Side-chain chemistry in a minibinder for a Shewanella 2OG-Fe(II) oxygenase

A protein surface that mixes leucines and aromatic rings with charged side chains poses an awkward problem. Covering its nonpolar groups is favorable, but stripping water from the charges beside them is costly unless they find new partners. The site on this Shewanella 2OG-Fe(II) oxygenase presented such a mixture, spread over helices, loops and a strand edge.

The target sequence was: MTAHLDLTSDLTSDSELKDLLFADICDRLATHGYVVLHNVLAQSMLQQLLDGITGLAEEDFKAAAIGRQQDQQVVESIRRDKICWLNESVEFAQDYFDWSEELRLAVNRYLYLGLFDQEAMLAYYAPGAFYKRHLDAFRGQTNRKLTSILYLNPDWQTSHGGELLMYEGDETTPFQVVEPRFGTMVIFLSELFPHEVSLSHHDRYSLTSWYRINDGMPGH

The starting minibinder, 67 residues long, was: MSPEYDLAELTPEEFAEVLRRALYRLRAALGDYDFAELDRMSLEELIAEFKRIYREEPELDPFLQRR

Modelled complex:
């Protein structure tokens, strides 16, 4: 007798049902402008990313800047994370880039956003690090349309802080708080939600992708 | 539907509803508008129907079809 499908396993590995997962993600993005996903990514992908992070040297992470283009500067009163840019040649992230390409194609097909490529980075928050409220896309000034953030912190405790706080407009109370637990992913339309990272009391890693439209500008 | 979702806690009824939404679109693209049949299907029947269309109609997009 054939057993019933294991929903968790089948949605992460069965190609037909995985496509259905992307359709559901797009429906939620269309409805809410964002989605918070738990336990949807393959454990082997997450482990490869974590192993890759532990293999990086300290100097691969640089203090993160704020501002645009030639106005960029490091301001530690605003953000204190360090970043490491990734590209599609980085072997430990290959399964992630394959998954993120499927997401890009699904979002284009379902939501018609015209996402052309992505830029991806690892972010590291040491104890005492934070990132004050900001918007990933400034209206009319960036080609970022979709943001995804994958959290890579095994055994995260609520007392460790480091929450993502998401806001509508200039509201003072967040409508969503996300703990940066291993395998949790947040996806949102980059223009909609100011957000911040609260003070972290523990080493905190994330992988951010900014999906971009082609605005015709060279070097972007 | 909720903006937050944990695959480890997805119920069979929630998954069936996801499948029905996809199947309404796929069946409509094939000219089949008997949606009442889909509403009566069990989860196992919905999975089998989805996989049948996906396999037999590889040109259809399970996400969305052009209008």

All structures and binding outcomes described here were computed, and none was measured. Each step compared a variant with the parent, meaning the best design up to that point. Mutations always refer to the binder, and target residues are identified as such.

The first step combined Met1Glu/Ile47Tyr. Met1 lay against target Asp27 and Arg28 and made a backbone hydrogen bond to target His32, while Ile47, in the binder's third helix, touched target Leu5. Predicted binding was about the same, and the parent stayed. Glu1 kept the backbone bond and Tyr47 met target Leu17, suggesting that neither original side chain was essential.

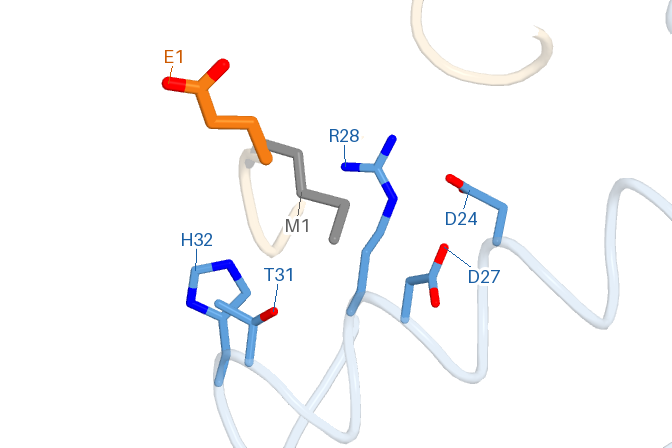
Met1Glu near target Asp27, Arg28 and His32, with the old side chain in gray, the new one in orange and target residues in blue. Throughout, dashed lines are the polar contacts of just the one model drawn; the description keeps to bonds found in a majority of the models.

Glu4Leu altered the binder's short strand, where the glutamate rested on target Val36 and His38 and hydrogen-bonded to target His38 and Gln176. The predicted effect was negative. The variant could not be placed reliably, but a leucine side chain cannot form those hydrogen bonds, which probably contributed.

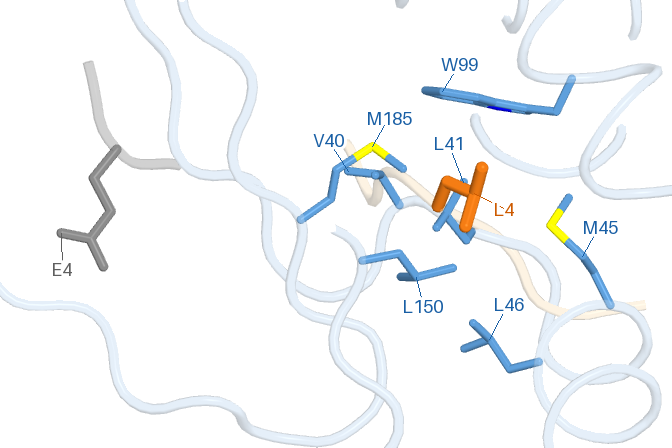
Glu4Leu, shown with target residues including Val40, Leu41 and Met45.

Tyr24Arg replaced a residue in the binder's first helix that had no consistent contact with the target. The variant was a better predicted binder and became the parent. Arg24 found no steady partner either, although binder Gln65 now touched target Arg109. Added positive charge may have suited the acidic surface, but the contacts did not explain the gain.

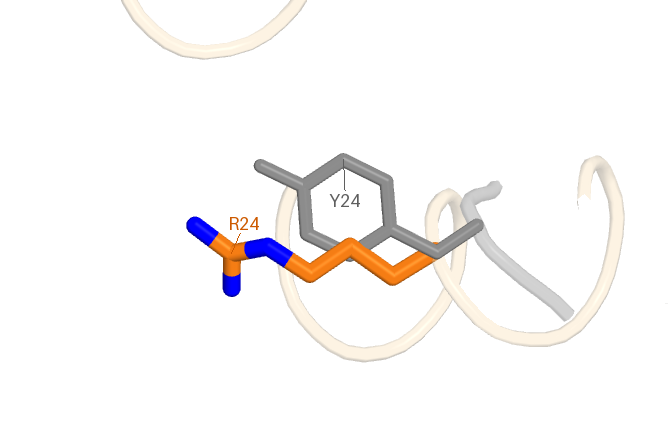
Tyr24Arg, with no target residue close enough to draw.

Asp61Phe changed a loop residue that only grazed target Arg109 in this parent. The predicted effect was neutral, and the mutation was set aside. Phe61 settled against target Asp19, and binder Phe63 reached target Glu102, but binder Lys51 lost its salt bridge to target Asp14. Such gains and losses may have cancelled.

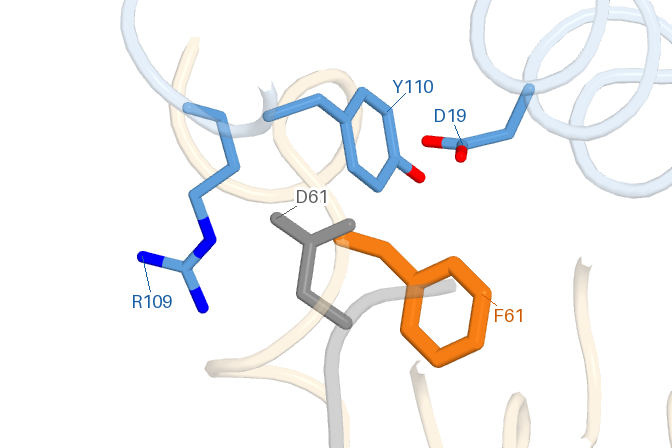
Asp61Phe beside target Asp19, Arg109 and Tyr110.

Gln65Val/Arg66Gln fell in the binder's fourth helix. Gln65 had leaned on target Arg109 and Tyr112, whereas Arg66 had no regular partner. Expected affinity hardly moved, so the parent was retained. Neither new residue engaged the target, which suggested that the glutamine's packing was dispensable.

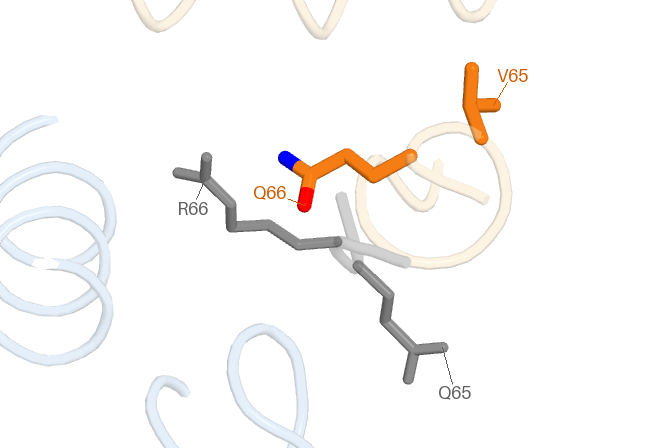
Gln65Val/Arg66Gln, with no target residue within drawing distance.

Arg27Leu/Gln65Arg replaced that same glutamine, still against target Arg109 and Tyr112, along with a first-helix arginine that made no lasting contact. The pair was expected to enhance affinity and was carried forward. Neither new side chain held on to the target, but the binder shifted, bringing its Phe15 against target His4 and its Ala22 against target Leu20 while giving up some packing near its N terminus. The benefit seemed indirect and could not be assigned to either mutation.

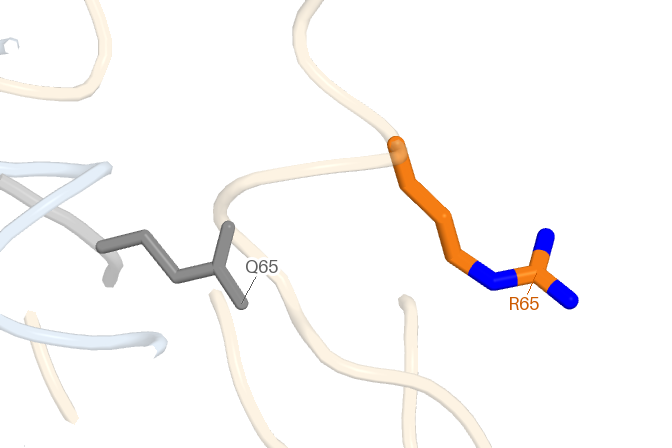
Gln65Arg, with no target residue near enough to appear.

In Pro3Tyr/Phe15Thr, the proline had sat against target His32 and Tyr34, its backbone hydrogen-bonded to that of target Val36. Phe15, in the first helix, had covered target His4, Leu7 and Thr8. The predicted effect was strongly negative, and no dependable arrangement of the complex emerged. Losing proline's rigidity just before the strand, losing the phenylalanine's nonpolar bulk, or both could have been responsible.

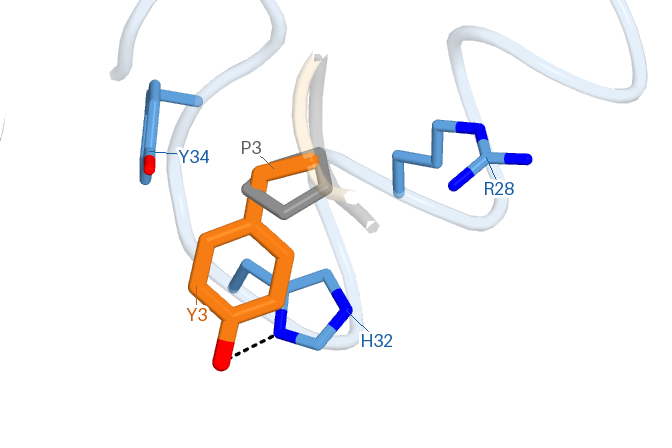
Pro3Tyr with target Arg28, His32 and Tyr34.

Phe50Lys changed a third-helix residue whose ring lay against target Leu11, Glu16 and Leu20. This variant was a far poorer predicted binder. Lys50 formed a salt bridge with target Glu16, but binder Lys51 lost its own bridge to that glutamate. The likely lesson was that an exchanged ion pair could not repay the loss of an aromatic ring covering leucines.

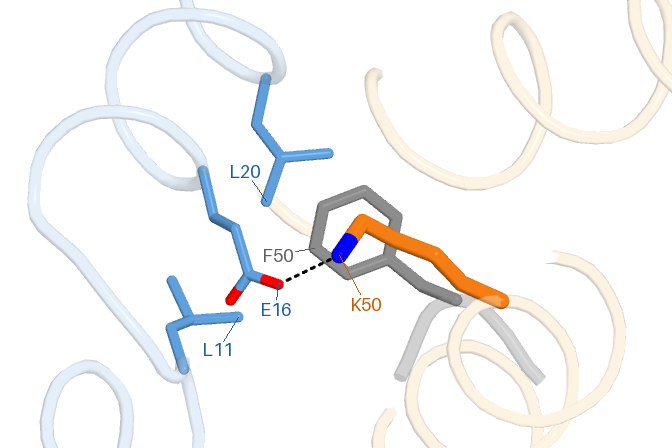
Phe50Lys among target Leu11, Glu16 and Leu20.

Ser2Asp/Lys51Arg came next. The backbone of Ser2 hydrogen-bonded to target Arg28, while Lys51, in the third helix, touched target Asp10, hydrogen-bonded to target Thr12 and paired with target Glu16. The mutations were expected to reduce affinity. Asp2 preserved the backbone bond, and Arg51 directed its salt bridge and hydrogen bonding to target Asp10. Leaving the lysine's other partners may have been costly, though the new charge at position 2 could also have mattered.

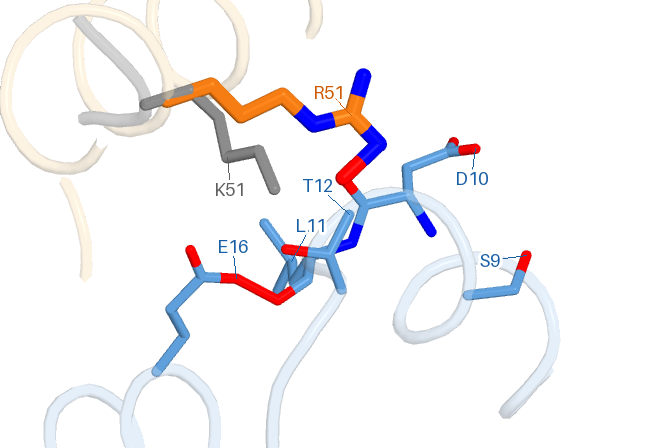
Lys51Arg near target Asp10, Thr12 and Glu16.

Leu19Gly/Phe50Arg involved the first and third helices. Leu19 had contacted target Leu7 and Leu20, and Phe50 had covered target Leu11, Glu16 and Leu20. The predicted effect was large and negative, leaving no trustworthy binding geometry. Both mutations removed nonpolar surface from the same leucine patch, and glycine may also have loosened its helix.

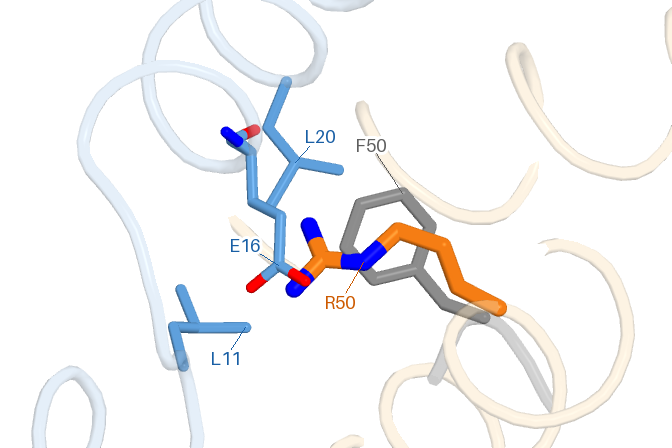
Phe50Arg with target Leu11, Glu16 and Leu20.

Ile47Lys/Lys51Asp changed neighboring turns of the third helix. Ile47 only brushed target Asp10 and Leu11, while Lys51 engaged target Asp10, Thr12 and Glu16. The result was a poorer predicted binder. Lys47 hydrogen-bonded to the backbone of target Asp10, which Asp51 scarcely reached. Placing a carboxylate near acidic target residues, where a salt bridge had been, plausibly outweighed the new bond.

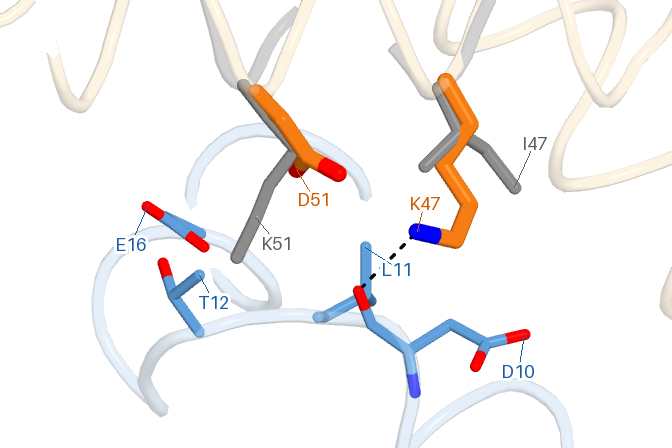
Ile47Lys/Lys51Asp beside target Asp10, Leu11, Thr12 and Glu16.

Ala22Ile/Lys51Tyr replaced the same lysine together with a first-helix alanine that rested on target Leu20 and Asp24. This combination was expected to reduce affinity sharply, and its placement was too uncertain to read contacts from. Isoleucine may have crowded a close approach between helices, while tyrosine could not supply the lysine's charge.

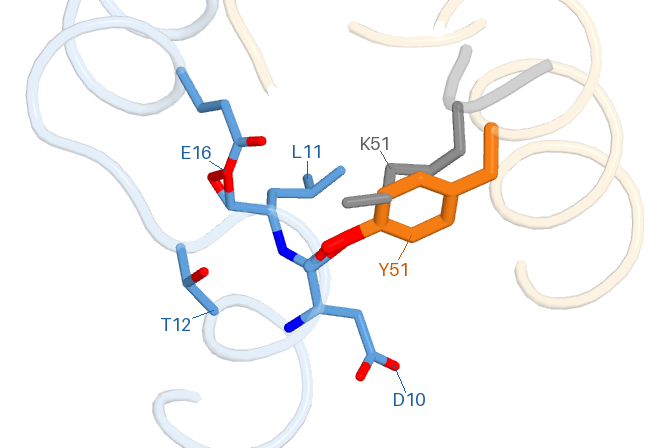
Lys51Tyr with target Asp10, Leu11, Thr12 and Glu16.

Asp61Phe/Phe63Thr returned to the C-terminal region. Asp61 now had no persistent contact, and Phe63, in the fourth helix, lay on target Arg109 and Tyr110. The predicted effect was strongly positive, and this variant became the parent. Phe61 met target Asp19, while Thr63 nestled against target Lys18, Asp19 and Phe22, hydrogen-bonding to the aspartate through both backbone and side chain. A small hydroxyl-bearing residue probably suited that carboxylate. Asp61Phe alone had been neutral in an earlier parent, but Phe63Thr was never tried alone, so the gain belonged to the pair.

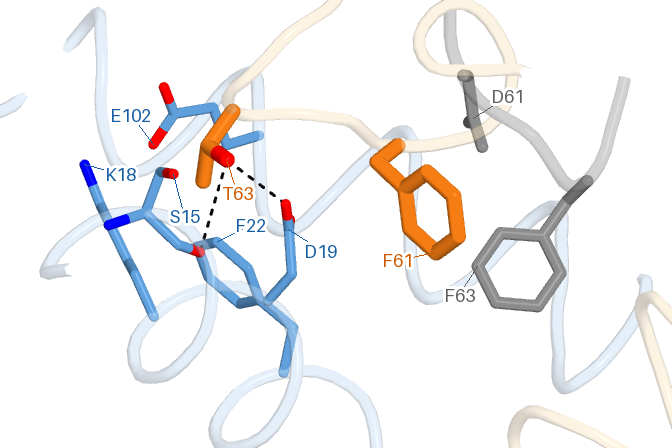
Asp61Phe/Phe63Thr near target Lys18, Asp19 and Phe22.

Arg25Ala/Leu27Arg lay in the first helix. Arg25 had formed a salt bridge with target Asp27 and touched target Tyr110, while Leu27, here reverting to its starting identity, had no stable contact. The variant was a better predicted binder and was adopted. Ala25 fitted against target Ala23 and Tyr110, Arg27 stayed unengaged, and binder Phe15 and Val18 gained contact with target Leu20. The smaller residue may have let the helix seat better, although the two mutations were not tested separately.

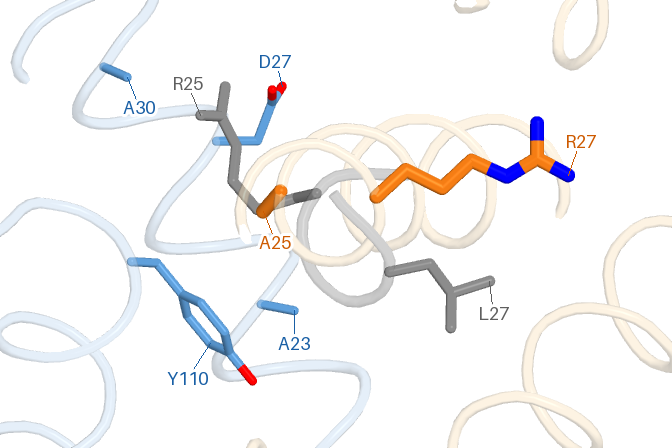
Arg25Ala/Leu27Arg with target Ala23, Asp27, Ala30 and Tyr110.

In Ala29Val/Arg66Glu, the first-helix alanine had touched target Tyr110. Arg66 by now lay along target Glu101, Glu102 and Leu105, with a salt bridge to target Glu102 and a hydrogen bond to the backbone of target Asp98. Predicted affinity was essentially unchanged, and the parent stood. Val29 kept the tyrosine contact, whereas Glu66 disengaged. The arginine's interactions may have been worth little, as is common for exposed ion pairs, unless valine compensated.

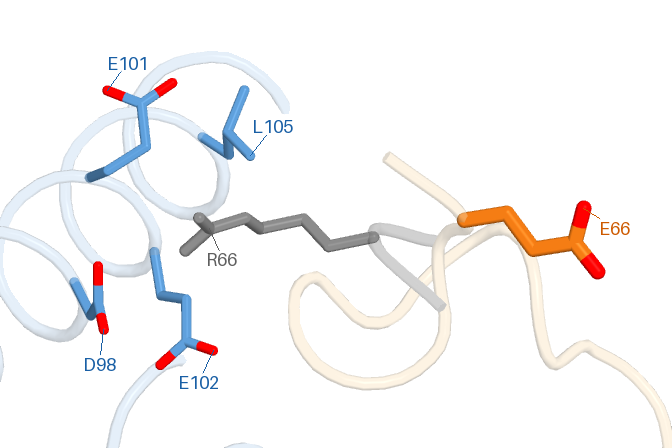
Arg66Glu near target Asp98, Glu101, Glu102 and Leu105.

Arg67Val changed the binder's C-terminal residue, which hydrogen-bonded to target Ser15. The predicted effect was neutral, so the mutation was not kept. Val67 had no steady partner, and the backbone of binder Leu60 gained a hydrogen bond to target Arg109. A bond from a mobile chain end probably contributed little.

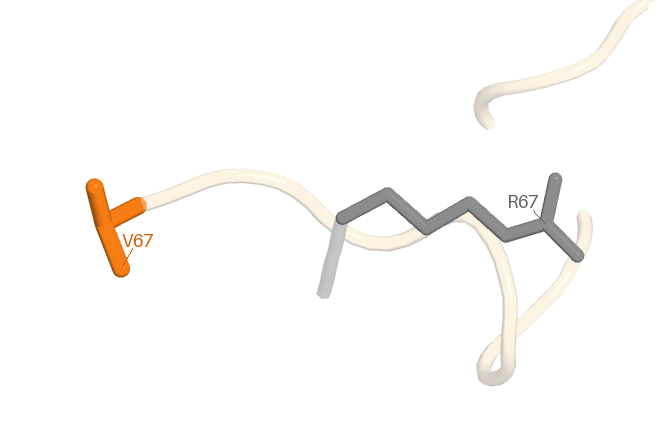
Arg67Val, with no target residue close enough to show.

Leu19Arg/Ala29Gly altered first-helix residues that contacted target Leu20 and Tyr110, respectively. The variant was a much poorer predicted binder, with no reliable model of its interface. Charge against a leucine and glycine within a helix were both plausible causes. Each variant lacking binder Leu19 had fared badly, though each carried a second mutation.

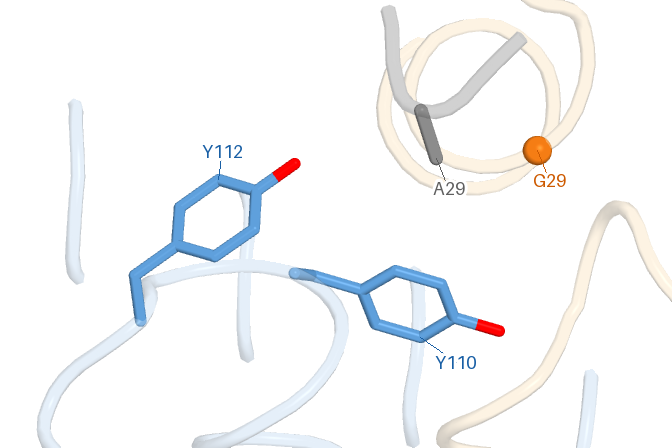
Ala29Gly beside target Tyr110 and Tyr112.

Ile47Val/Arg67Asp shortened a third-helix side chain that now rested on target Asp10 and replaced the terminal arginine bonded to target Ser15. Expected affinity remained about level, and the parent was kept. Val47 only skimmed target Leu11, and Asp67 made no lasting contact, consistent with the tolerance seen earlier at both positions.

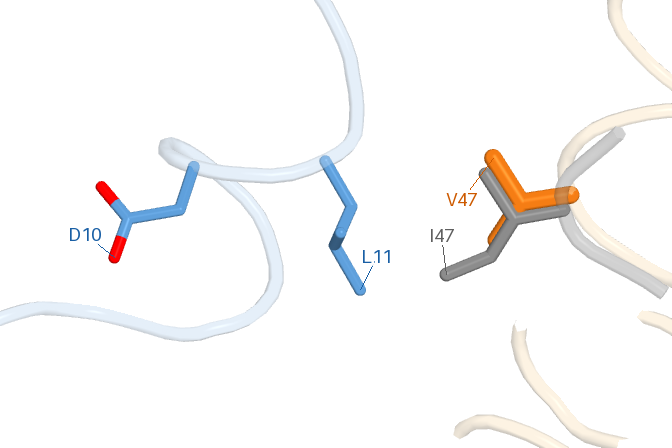
Ile47Val with target Asp10 and Leu11.

The best design in the series was therefore the one produced by the Arg25Ala/Leu27Arg step. It differed from the start by Tyr24Arg/Arg25Ala/Asp61Phe/Phe63Thr/Gln65Arg, position 27 having returned to arginine. It was a far better predicted binder than the start, with a confidently modelled interface in which binder Arg24 now formed a salt bridge with target Asp27.

Its sequence was: MSPEYDLAELTPEEFAEVLRRALRALRAALGDYDFAELDRMSLEELIAEFKRIYREEPELFPTLRRR

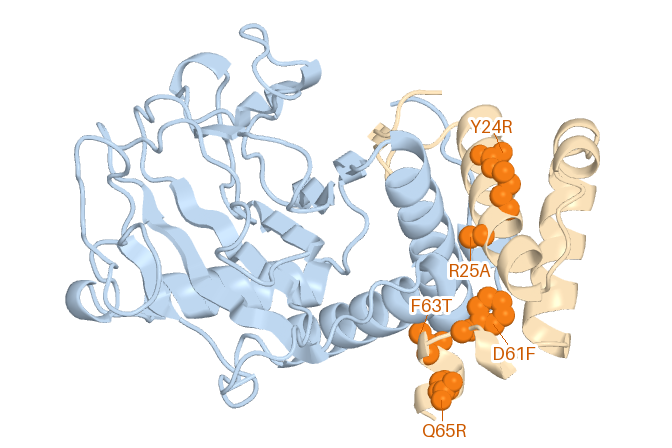
The whole final complex, with the target in pale blue, the binder in pale orange and side chains that differ from the start as orange spheres.

Taken together, the predictions favored a binder whose Pro3, Tyr5 and Leu7 paired with the target backbone at Val36 and His38, with binder Glu4 supplying side-chain hydrogen bonds. They favored nonpolar cover for target Leu20 and its neighboring leucines from binder Phe15, Val18, Leu19 and Phe50, with the clearest evidence for Phe50. Mostly on the evidence of paired mutations, they also preferred small residues at binder positions 22 and 25, lysine at 51 facing target Asp10 and Glu16, and binder Phe61 with Thr63 around target Asp19.

Binder positions 1, 47, 66 and 67 appeared more forgiving. The changes to avoid, according to the predictions, were those that put charge or glycine against the leucine patch, removed the polar groups of binder Glu4 or Lys51, or added bulk where the helices approached closely. A new salt bridge was no substitute for keeping the nonpolar center covered.